The site on this DUF6894 family protein from an unclassified Methylobacterium posed a problem of mixed chemistry. A helix displayed nonpolar side chains next to an aspartate and an arginine, while a neighboring strand offered backbone hydrogen bonds beside more acidic residues. A nanobody had to cover the greasy surface without leaving those polar groups short of partners. All structures and binding effects here were computational predictions, with no experiment behind them.

Target sequence: MRYFFDVHAGSLSDWDDVGIFVKDLDDAVSHATYMLAVVLGDIDRLGGDRHAVIMIRDSSGIPIATVKGHGREEPRVIFSLRR

Starting nanobody: QVQLQESGGGLVQAGGSLRLSCAASGSSASDLSVGWYRQAPGKQRELVAHSLVLGIRLYADSVKGRFTISRDNAKNTVYLQMNSLKPEDTAVYYCNANKVDGDPDDIDYWGQGTQVTVSS

Folding the sequences together gives this model.
């Protein structure tokens, strides 16, 4: 499955227009969690406010999950699936 | 030690384009977190684009949609493609790198800077 991973870190951001093939949504969340760690690891050097968000969009471009982090706290995963 | 060499700066009319290059030596660019900073006279140096591992690319809002950071690992070079240039983009542009698996307190590496001047 192709998923898109948008990044927000302070005043910096990226809109992912390429995407990555992963097995399923669980793998997409794991990938986003790793991305979050990379971003937060650099954020002090980049002058951010220690917050970062990875938004996962499905193959149609629709947001389906968000991984949020602040400093060294445990990441939060929030699913946006319609109920 | 990592050495960085910028090139590609110059004078360009508003609306024009430039491509900056940051050639790395002493380490593979794939082991580096590389960013482009700029500093206009009388202002603080600001991050405009950053290329992290995993293909993560970050942009300041002021350049998003106009600037694109990319890598060519075969040439050990990081690029900044700057389109739709505005006079407020006038600055000295610096590339900066640090090692991905290094101590956060390790020394950053900086290039010498390249001047970009956008005339109206």
């Amino acid at each position: 499955m192709r998923y898109f991973f948008d990044v927000h870190a302070g005043s910096l951001s990226d809109w992912d227009d390429v995407g990555i093939f992963v097995k399923d949504l669980d793998d997409a969340v794991s990938h986003a969690t790793y991305m979050l760690a990379v971003v937060l690891g650099d954020i002090d050097r980049l002058g951010g406010d220690r917050h970062a968000v990875i938004m996962i969009r499905d193959s149609s471009g629709i947001p389906i999950a968000t991984v949020k982090g602040h400093g060294r706290e445990e990441p939060r995963v929030i699913f946006s699936l319609r109920r | 030690q990592v050495q960085l060499q910028e090139s590609g700066g110059g004078l360009v009319q508003a609306g024009g384009s430039l491509r900056l290059s940051c050639a790395a030596s002493g380490s593979s660019a794939s082991d580096l977190s590389v960013g482009w900073y700029r500093q206009a006279p009388g202002k603080q140096r600001e991050l405009v684009a950053h290329s992290l591992v995993l293909g993560i690319r970050l942009y300041a809002d002021s350049v998003k949609g106009r600037f694109t950071i990319s890598r060519d690992n075969a040439k050990n070079t990081v690029y900044l493609q700057m389109n739709s240039l505005k006079p407020e983009d006038t600055a000295v542009y610096y590339c900066n790198a640090n090692k991905v698996d290094g101590d956060p307190d390790d020394i950053d590496y900086w290039g010498q800077g390249t001047q970009v001047t956008v005339s109206s």

Residues were numbered sequentially along each chain, without an antibody scheme. In the starting design, the first reference, CDR2 residues Leu52, Val53, Leu54 and Ile56 covered the target helix, and Leu58 and Tyr59 met the strand region. Binder Ser33 in CDR1 hydrogen-bonded to target Asp42, and Asn98 in CDR3 rested against target Arg45.

Round 1 put histidine in place of Leu54 and phenylalanine in place of both Arg57 and Leu58. The variant was far inferior by the score and was dropped. Leu54 had lain against target Tyr34 and Met35, and Leu58 against target Val7, Leu12 and Ser13, while Arg57 only grazed the surface. No reliable pose emerged, so a poor fit of rings in the leucine sites was only an inference.

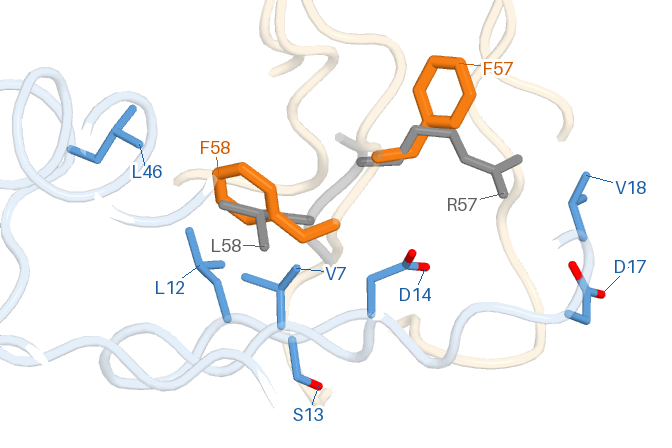
Phenylalanine in place of Arg57 and Leu58, overlaid on the reference pose near target Leu12, Ser13 and Asp14, with old side chains gray, new ones orange and target residues blue. The close-ups each come from a single predicted structure, whose polar contacts are dashed; the discussion ignores those that don't recur across predictions.

Round 2 tried tyrosine in place of Leu54, alanine in place of Ile56 and proline in place of Asp108. By the score it was inferior, and the reference stood. Ile56 had covered target Met35, Val38 and Val39, which alanine would struggle to reach, while Asp108 in CDR3 had only brushed target Arg45. The new pose was uncertain, and no single mutation could be blamed.

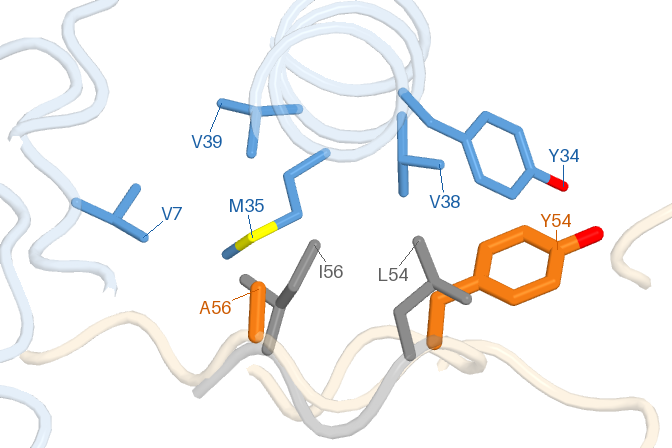
Tyrosine in place of Leu54 and alanine in place of Ile56, overlaid on the reference pose near target Tyr34, Met35 and Val39.

Round 3 combined tyrosine in place of Leu54, isoleucine in place of Leu58 and valine in place of Tyr59. It scored as inferior and was set aside without a dependable pose. Tyr59 had paired with target Ser13 through the backbone, as valine also could, so altered packing at 54 or 58 seemed a plausible cause.

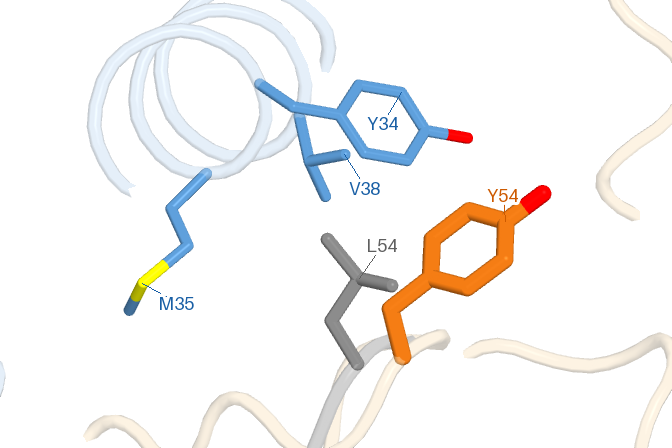
Tyrosine in place of Leu54, overlaid on the reference pose beside target Tyr34, Met35 and Val38.

Round 4 introduced leucine in place of Ile56, methionine in place of Pro104 and glycine in place of Asp108. The reference remained superior by the score. Of the three original residues, only Ile56 had made substantial contact, on the target helix. Different branching there or a looser CDR3 might have hurt, but the variant could not be placed reliably.

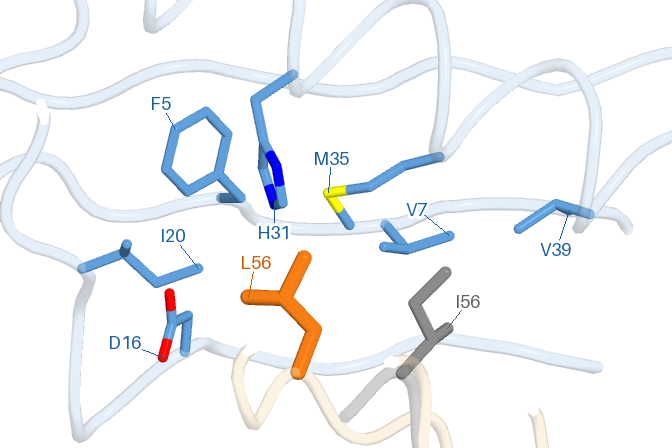
Leucine in place of Ile56, with target Val7, Met35 and Val39.

Round 5 placed isoleucine in place of Leu54, valine in place of Ile56 and asparagine in place of Asp106. This set was inferior by the score and was not kept. The first two positions had packed against the target helix, while Asp106 had scarcely reached target Arg45. The pose was unresolved, hinting that nonpolar character alone did not ensure a fit.

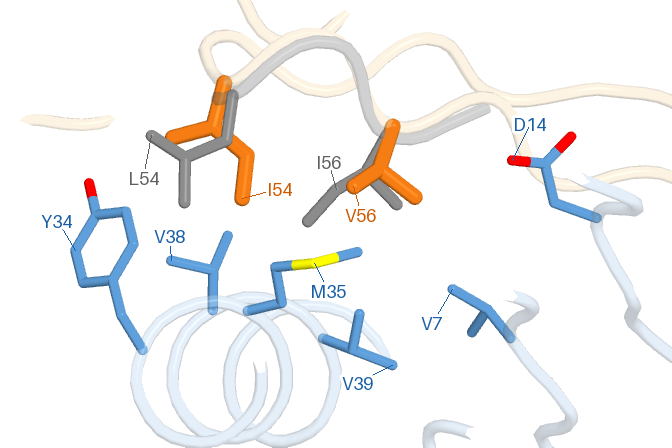
Isoleucine in place of Leu54 and valine in place of Ile56, with target Tyr34, Met35, Val38 and Val39.

Round 6 changed CDR3, with phenylalanine in place of Asn98, threonine in place of Gly102 and glutamate in place of Asp106. It was far superior by the score and became the reference. Asn98 had touched only target Arg45, whereas Phe98 lay against both Asp42 and Arg45. Thr102 hydrogen-bonded to that arginine where glycine had made no lasting contact, and Glu106 turned a faint touch into a backbone hydrogen bond with it.

Elsewhere, binder Leu52 exchanged target Asp42 for Leu46, Leu54 gained target Val38, and Arg57 settled against target Asp14. Arginine offers both a broad packing surface and several hydrogen-bond donors, so a ring with polar neighbors plausibly suited it. The credit belonged to the three mutations jointly.

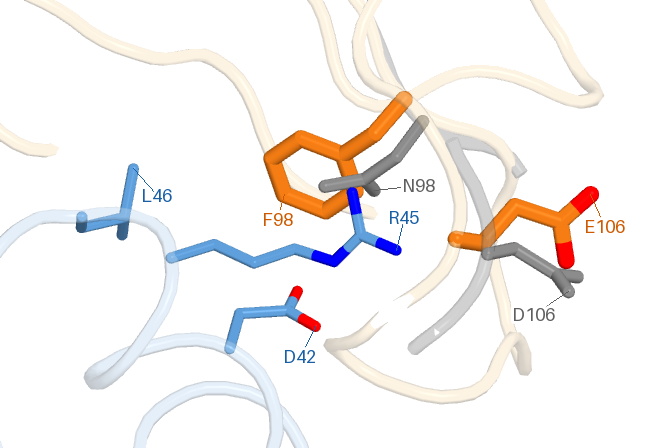
Phenylalanine in place of Asn98 and glutamate in place of Asp106, with target Asp42, Arg45 and Leu46.

Round 7 made one mutation, threonine in place of Leu52. The score rated it far superior, and it was carried forward. Leucine had contacted target Val38, Val39 and Leu46, while threonine sat against Val38 and Asp42. Binder His50 gained a hydrogen bond to target Asp42, and Lys99 a backbone hydrogen bond to target Arg45. Binder Leu47, Val53 and Leu54 lost their packing with target Leu46, Val38 and Met35, respectively. A smaller, partly polar side chain probably left room for hydrogen bonds around the helix's charged residues, outweighing the lost nonpolar contact.

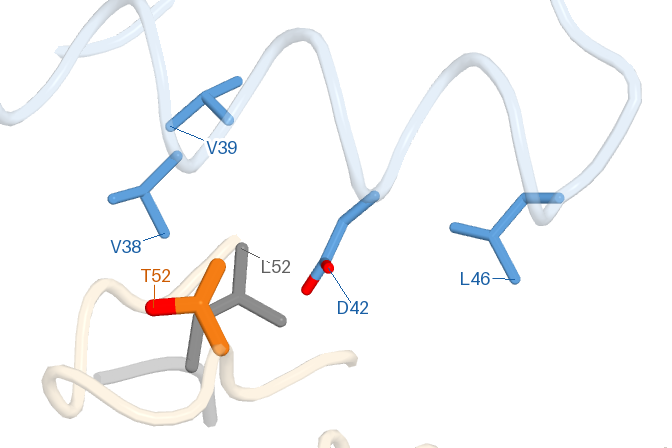
Threonine in place of Leu52, with target Val38, Val39, Asp42 and Leu46.

Round 8 brought threonine in place of Ile56, histidine in place of Tyr59 and glutamine in place of Asp108. The result was superior by the score and took over as the reference. Thr56 kept target Met35 and Val39 but released Val38. His59 preserved the backbone pairing with target Ser13 and hydrogen-bonded to Asp14, against which tyrosine had simply packed. Gln108 replaced a salt bridge to target Arg45 with a hydrogen bond to its backbone.

Binder Arg57 also gained packing against target Asp14 and a salt bridge to Asp17. Thr52 shifted from target Asp42 to Val39, and Leu58 lost target Ser13. Better pairing with the acidic patch was a reasonable explanation, though no mutation was tested alone.

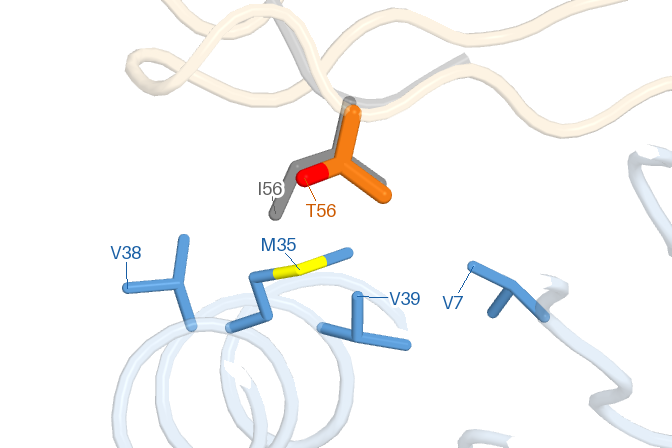
Threonine in place of Ile56, with target Met35, Val38 and Val39.

Round 9 put glutamate in place of each of Ser33, Thr56 and Arg57. Far inferior by the score, it was discarded. Ser33 had hydrogen-bonded to target Asp42, Thr56 had faced target Met35 and Val39, and Arg57 had formed salt bridges with target Asp14 and Asp17. No trustworthy pose was found, but repulsion between carboxylates was a likely cost.

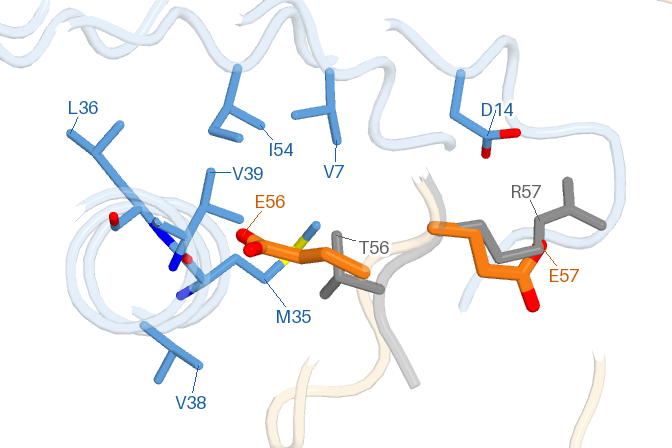
Glutamate in place of Thr56 and Arg57, overlaid on the reference pose near target Asp14, Met35 and Val39.

Round 10 tested glutamate in place of Ser33, phenylalanine in place of Leu54 and histidine in place of Phe98. It scored as far inferior, leaving the reference unchanged. Leu54 had covered target Tyr34 and Val38, and Phe98 had spanned target Asp42, Arg45 and Leu46. With the new contacts undetermined, disturbed packing and an acid facing Asp42 were both possible causes.

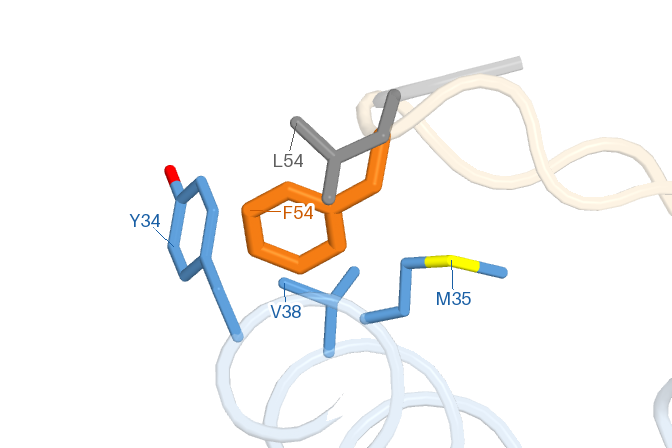
Phenylalanine in place of Leu54, overlaid on the reference pose beside target Tyr34, Met35 and Val38.

Round 11 used isoleucine in place of both Ser33 and Thr52, with leucine in place of Val53. The variant proved far inferior by the score and was rejected. Val53 had hardly met target Val38, but isoleucine removed the hydroxyl facing target Asp42 at 33 and restored bulk beside target Val38 and Val39 at 52. Crowding would agree with round 7, although the pose was too uncertain to confirm it.

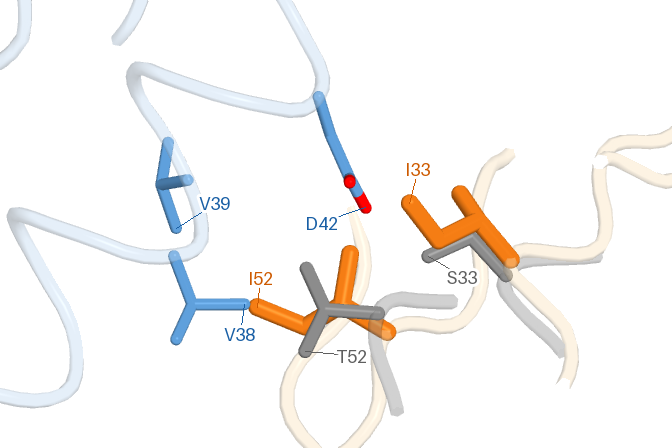
Isoleucine in place of Ser33 and Thr52, overlaid on the reference pose near target Val38, Val39 and Asp42.

Round 12 examined glutamate in place of Pro104. It was about level by the score, so proline stayed. The backbone hydrogen bonds from binder Pro104 and Lys99 to target Arg45 disappeared, and glutamate found no steady partner. Those bonds appeared dispensable, perhaps because other CDR3 residues still held the arginine.

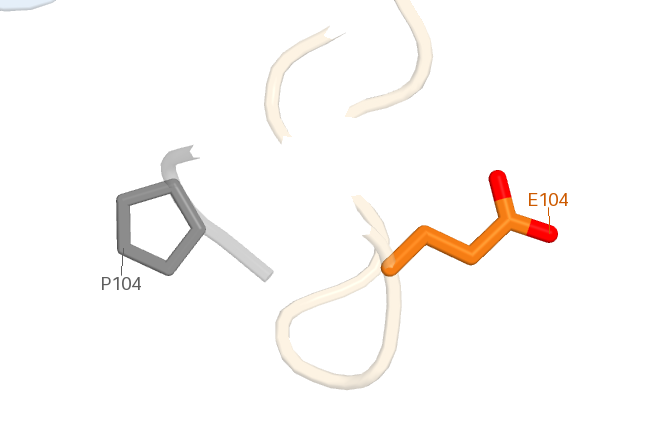
Glutamate in place of Pro104, with the old binder overlaid on the new pose and no target residue near enough to draw.

Round 13 set arginine in place of Ser33, serine in place of Thr56 and alanine in place of Leu58. By the score it was far inferior, and it went no further. Arginine could complement target Asp42 in charge but might have been too long for the serine's space. The other mutations trimmed side chains that had contacted target Met35, Val39, Val7 and Leu12. There was no firm pose to separate these explanations.

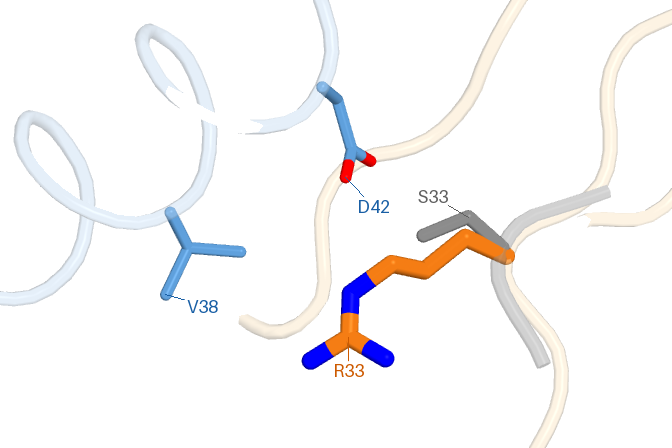
Arginine in place of Ser33, overlaid on the reference pose near target Val38 and Asp42.

Round 14 combined arginine in place of Leu54, phenylalanine in place of Leu58 and glycine in place of Pro104. The reference was far superior by the score and was retained. Since Pro104 had tolerated replacement, suspicion fell on a charge beside target Tyr34 and Val38 or a ring against target Val7 and Leu12, though the variant's placement remained unclear.

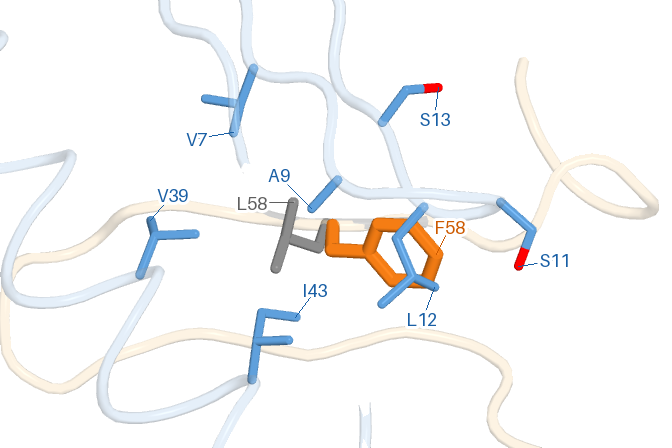
Phenylalanine in place of Leu58, overlaid on the reference pose near target Val7, Leu12 and Ser13.

Round 15 tried arginine in place of His50 and glutamine in place of both Leu54 and Asp103. It came out far inferior by the score and was dropped. His50 had hydrogen-bonded to target Asp42 while packing against it and Leu46, a compact arrangement that arginine might not reproduce. Glutamine also made the helix contact at 54 polar, whereas Asp103 had only skimmed target Arg45. New contacts could not be assigned.

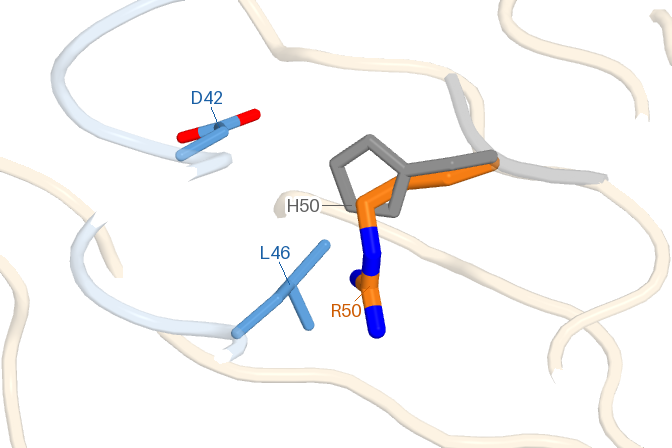
Arginine in place of His50, overlaid on the reference pose beside target Asp42 and Leu46.

Round 16 introduced glutamate in place of His50, phenylalanine in place of Leu58 and leucine in place of Gln108. The score marked it far inferior, and the reference held. The pose was unreliable, but glutamate probably opposed target Asp42, the histidine's former partner. Leucine also lacked a side-chain group to bond with the backbone of target Arg45, and the packing at 58 was again altered.

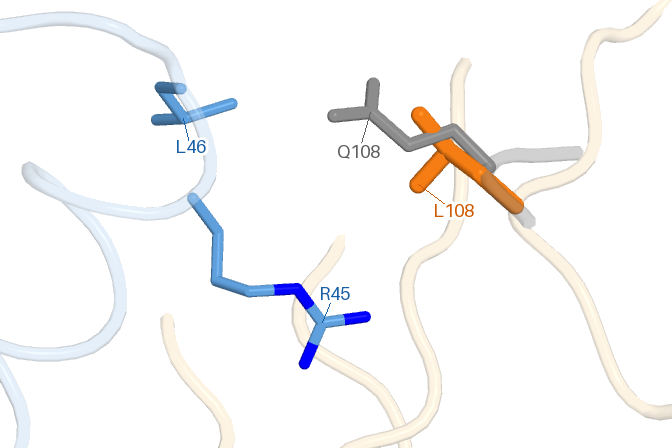
Leucine in place of Gln108, overlaid on the reference pose near target Arg45 and Leu46.

Round 17 put alanine in place of Val53. The two designs were comparable by the score, and valine was kept. It had only grazed target Val38, and alanine made no persistent contact. Binder Thr52 regained target Asp42 and Leu58 regained target Ser13 without clear benefit, and position 53 appeared peripheral.

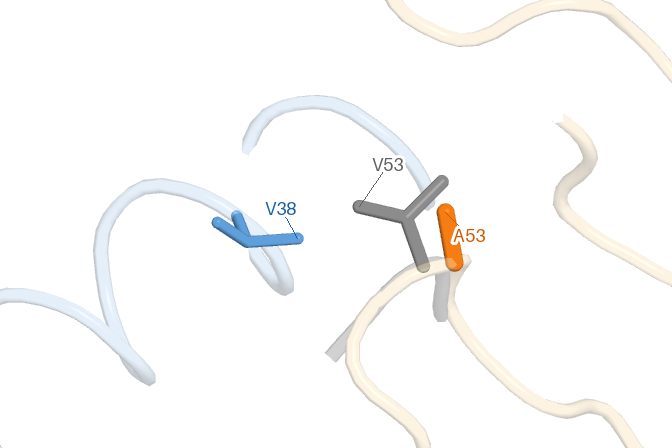
Alanine in place of Val53, with target Val38.

The best design overall was the round 8 reference, far superior to the start by the score and with a confidently predicted interface. It carried Thr52, Thr56, His59, Phe98, Thr102, Glu106 and Gln108.

Final nanobody: QVQLQESGGGLVQAGGSLRLSCAASGSSASDLSVGWYRQAPGKQRELVAHSTVLGTRLHADSVKGRFTISRDNAKNTVYLQMNSLKPEDTAVYYCNAFKVDTDPDEIQYWGQGTQVTVSS

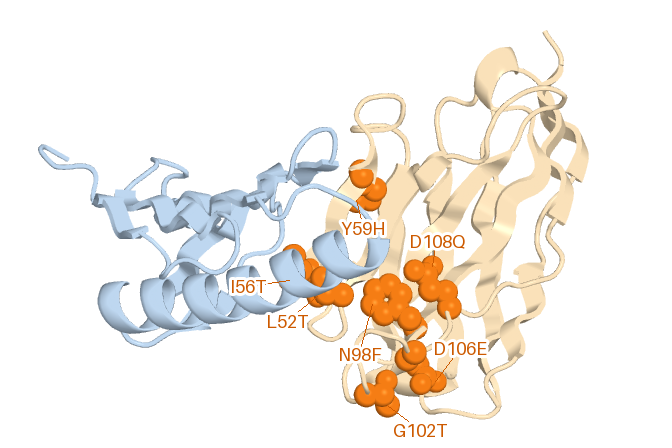
The whole final complex, with the target pale blue, the binder pale orange and side chains that differ from the start as orange spheres.

Along the target helix, the predictions favored compact side chains with some polarity. Binder Ser33 and His50 hydrogen-bonded to target Asp42, while Thr52, Leu54 and Thr56 covered target Tyr34, Met35, Val38 and Val39. Threonine at 52 was the only gain traced to a single mutation. At the strand, the favored arrangement had binder Leu58 against target Val7 and Leu12, backbone pairing from binder His59 and Asp61 to target Ser13 and Ser11, and binder Arg57 bridging target Asp14 and Asp17. Around target Arg45, it had an aromatic ring at 98 and several CDR3 hydrogen bonds involving backbone atoms.

Binder positions 53 and 104 each tolerated a substitution. The predictions disfavored designs with acids facing the target's aspartates, larger residues at 33, bulky nonpolar residues at 52, or replacements for His50, Leu54 or Leu58. Most of those cautions came from combined mutations with uncertain poses, so they applied more firmly to the combinations than to any one residue.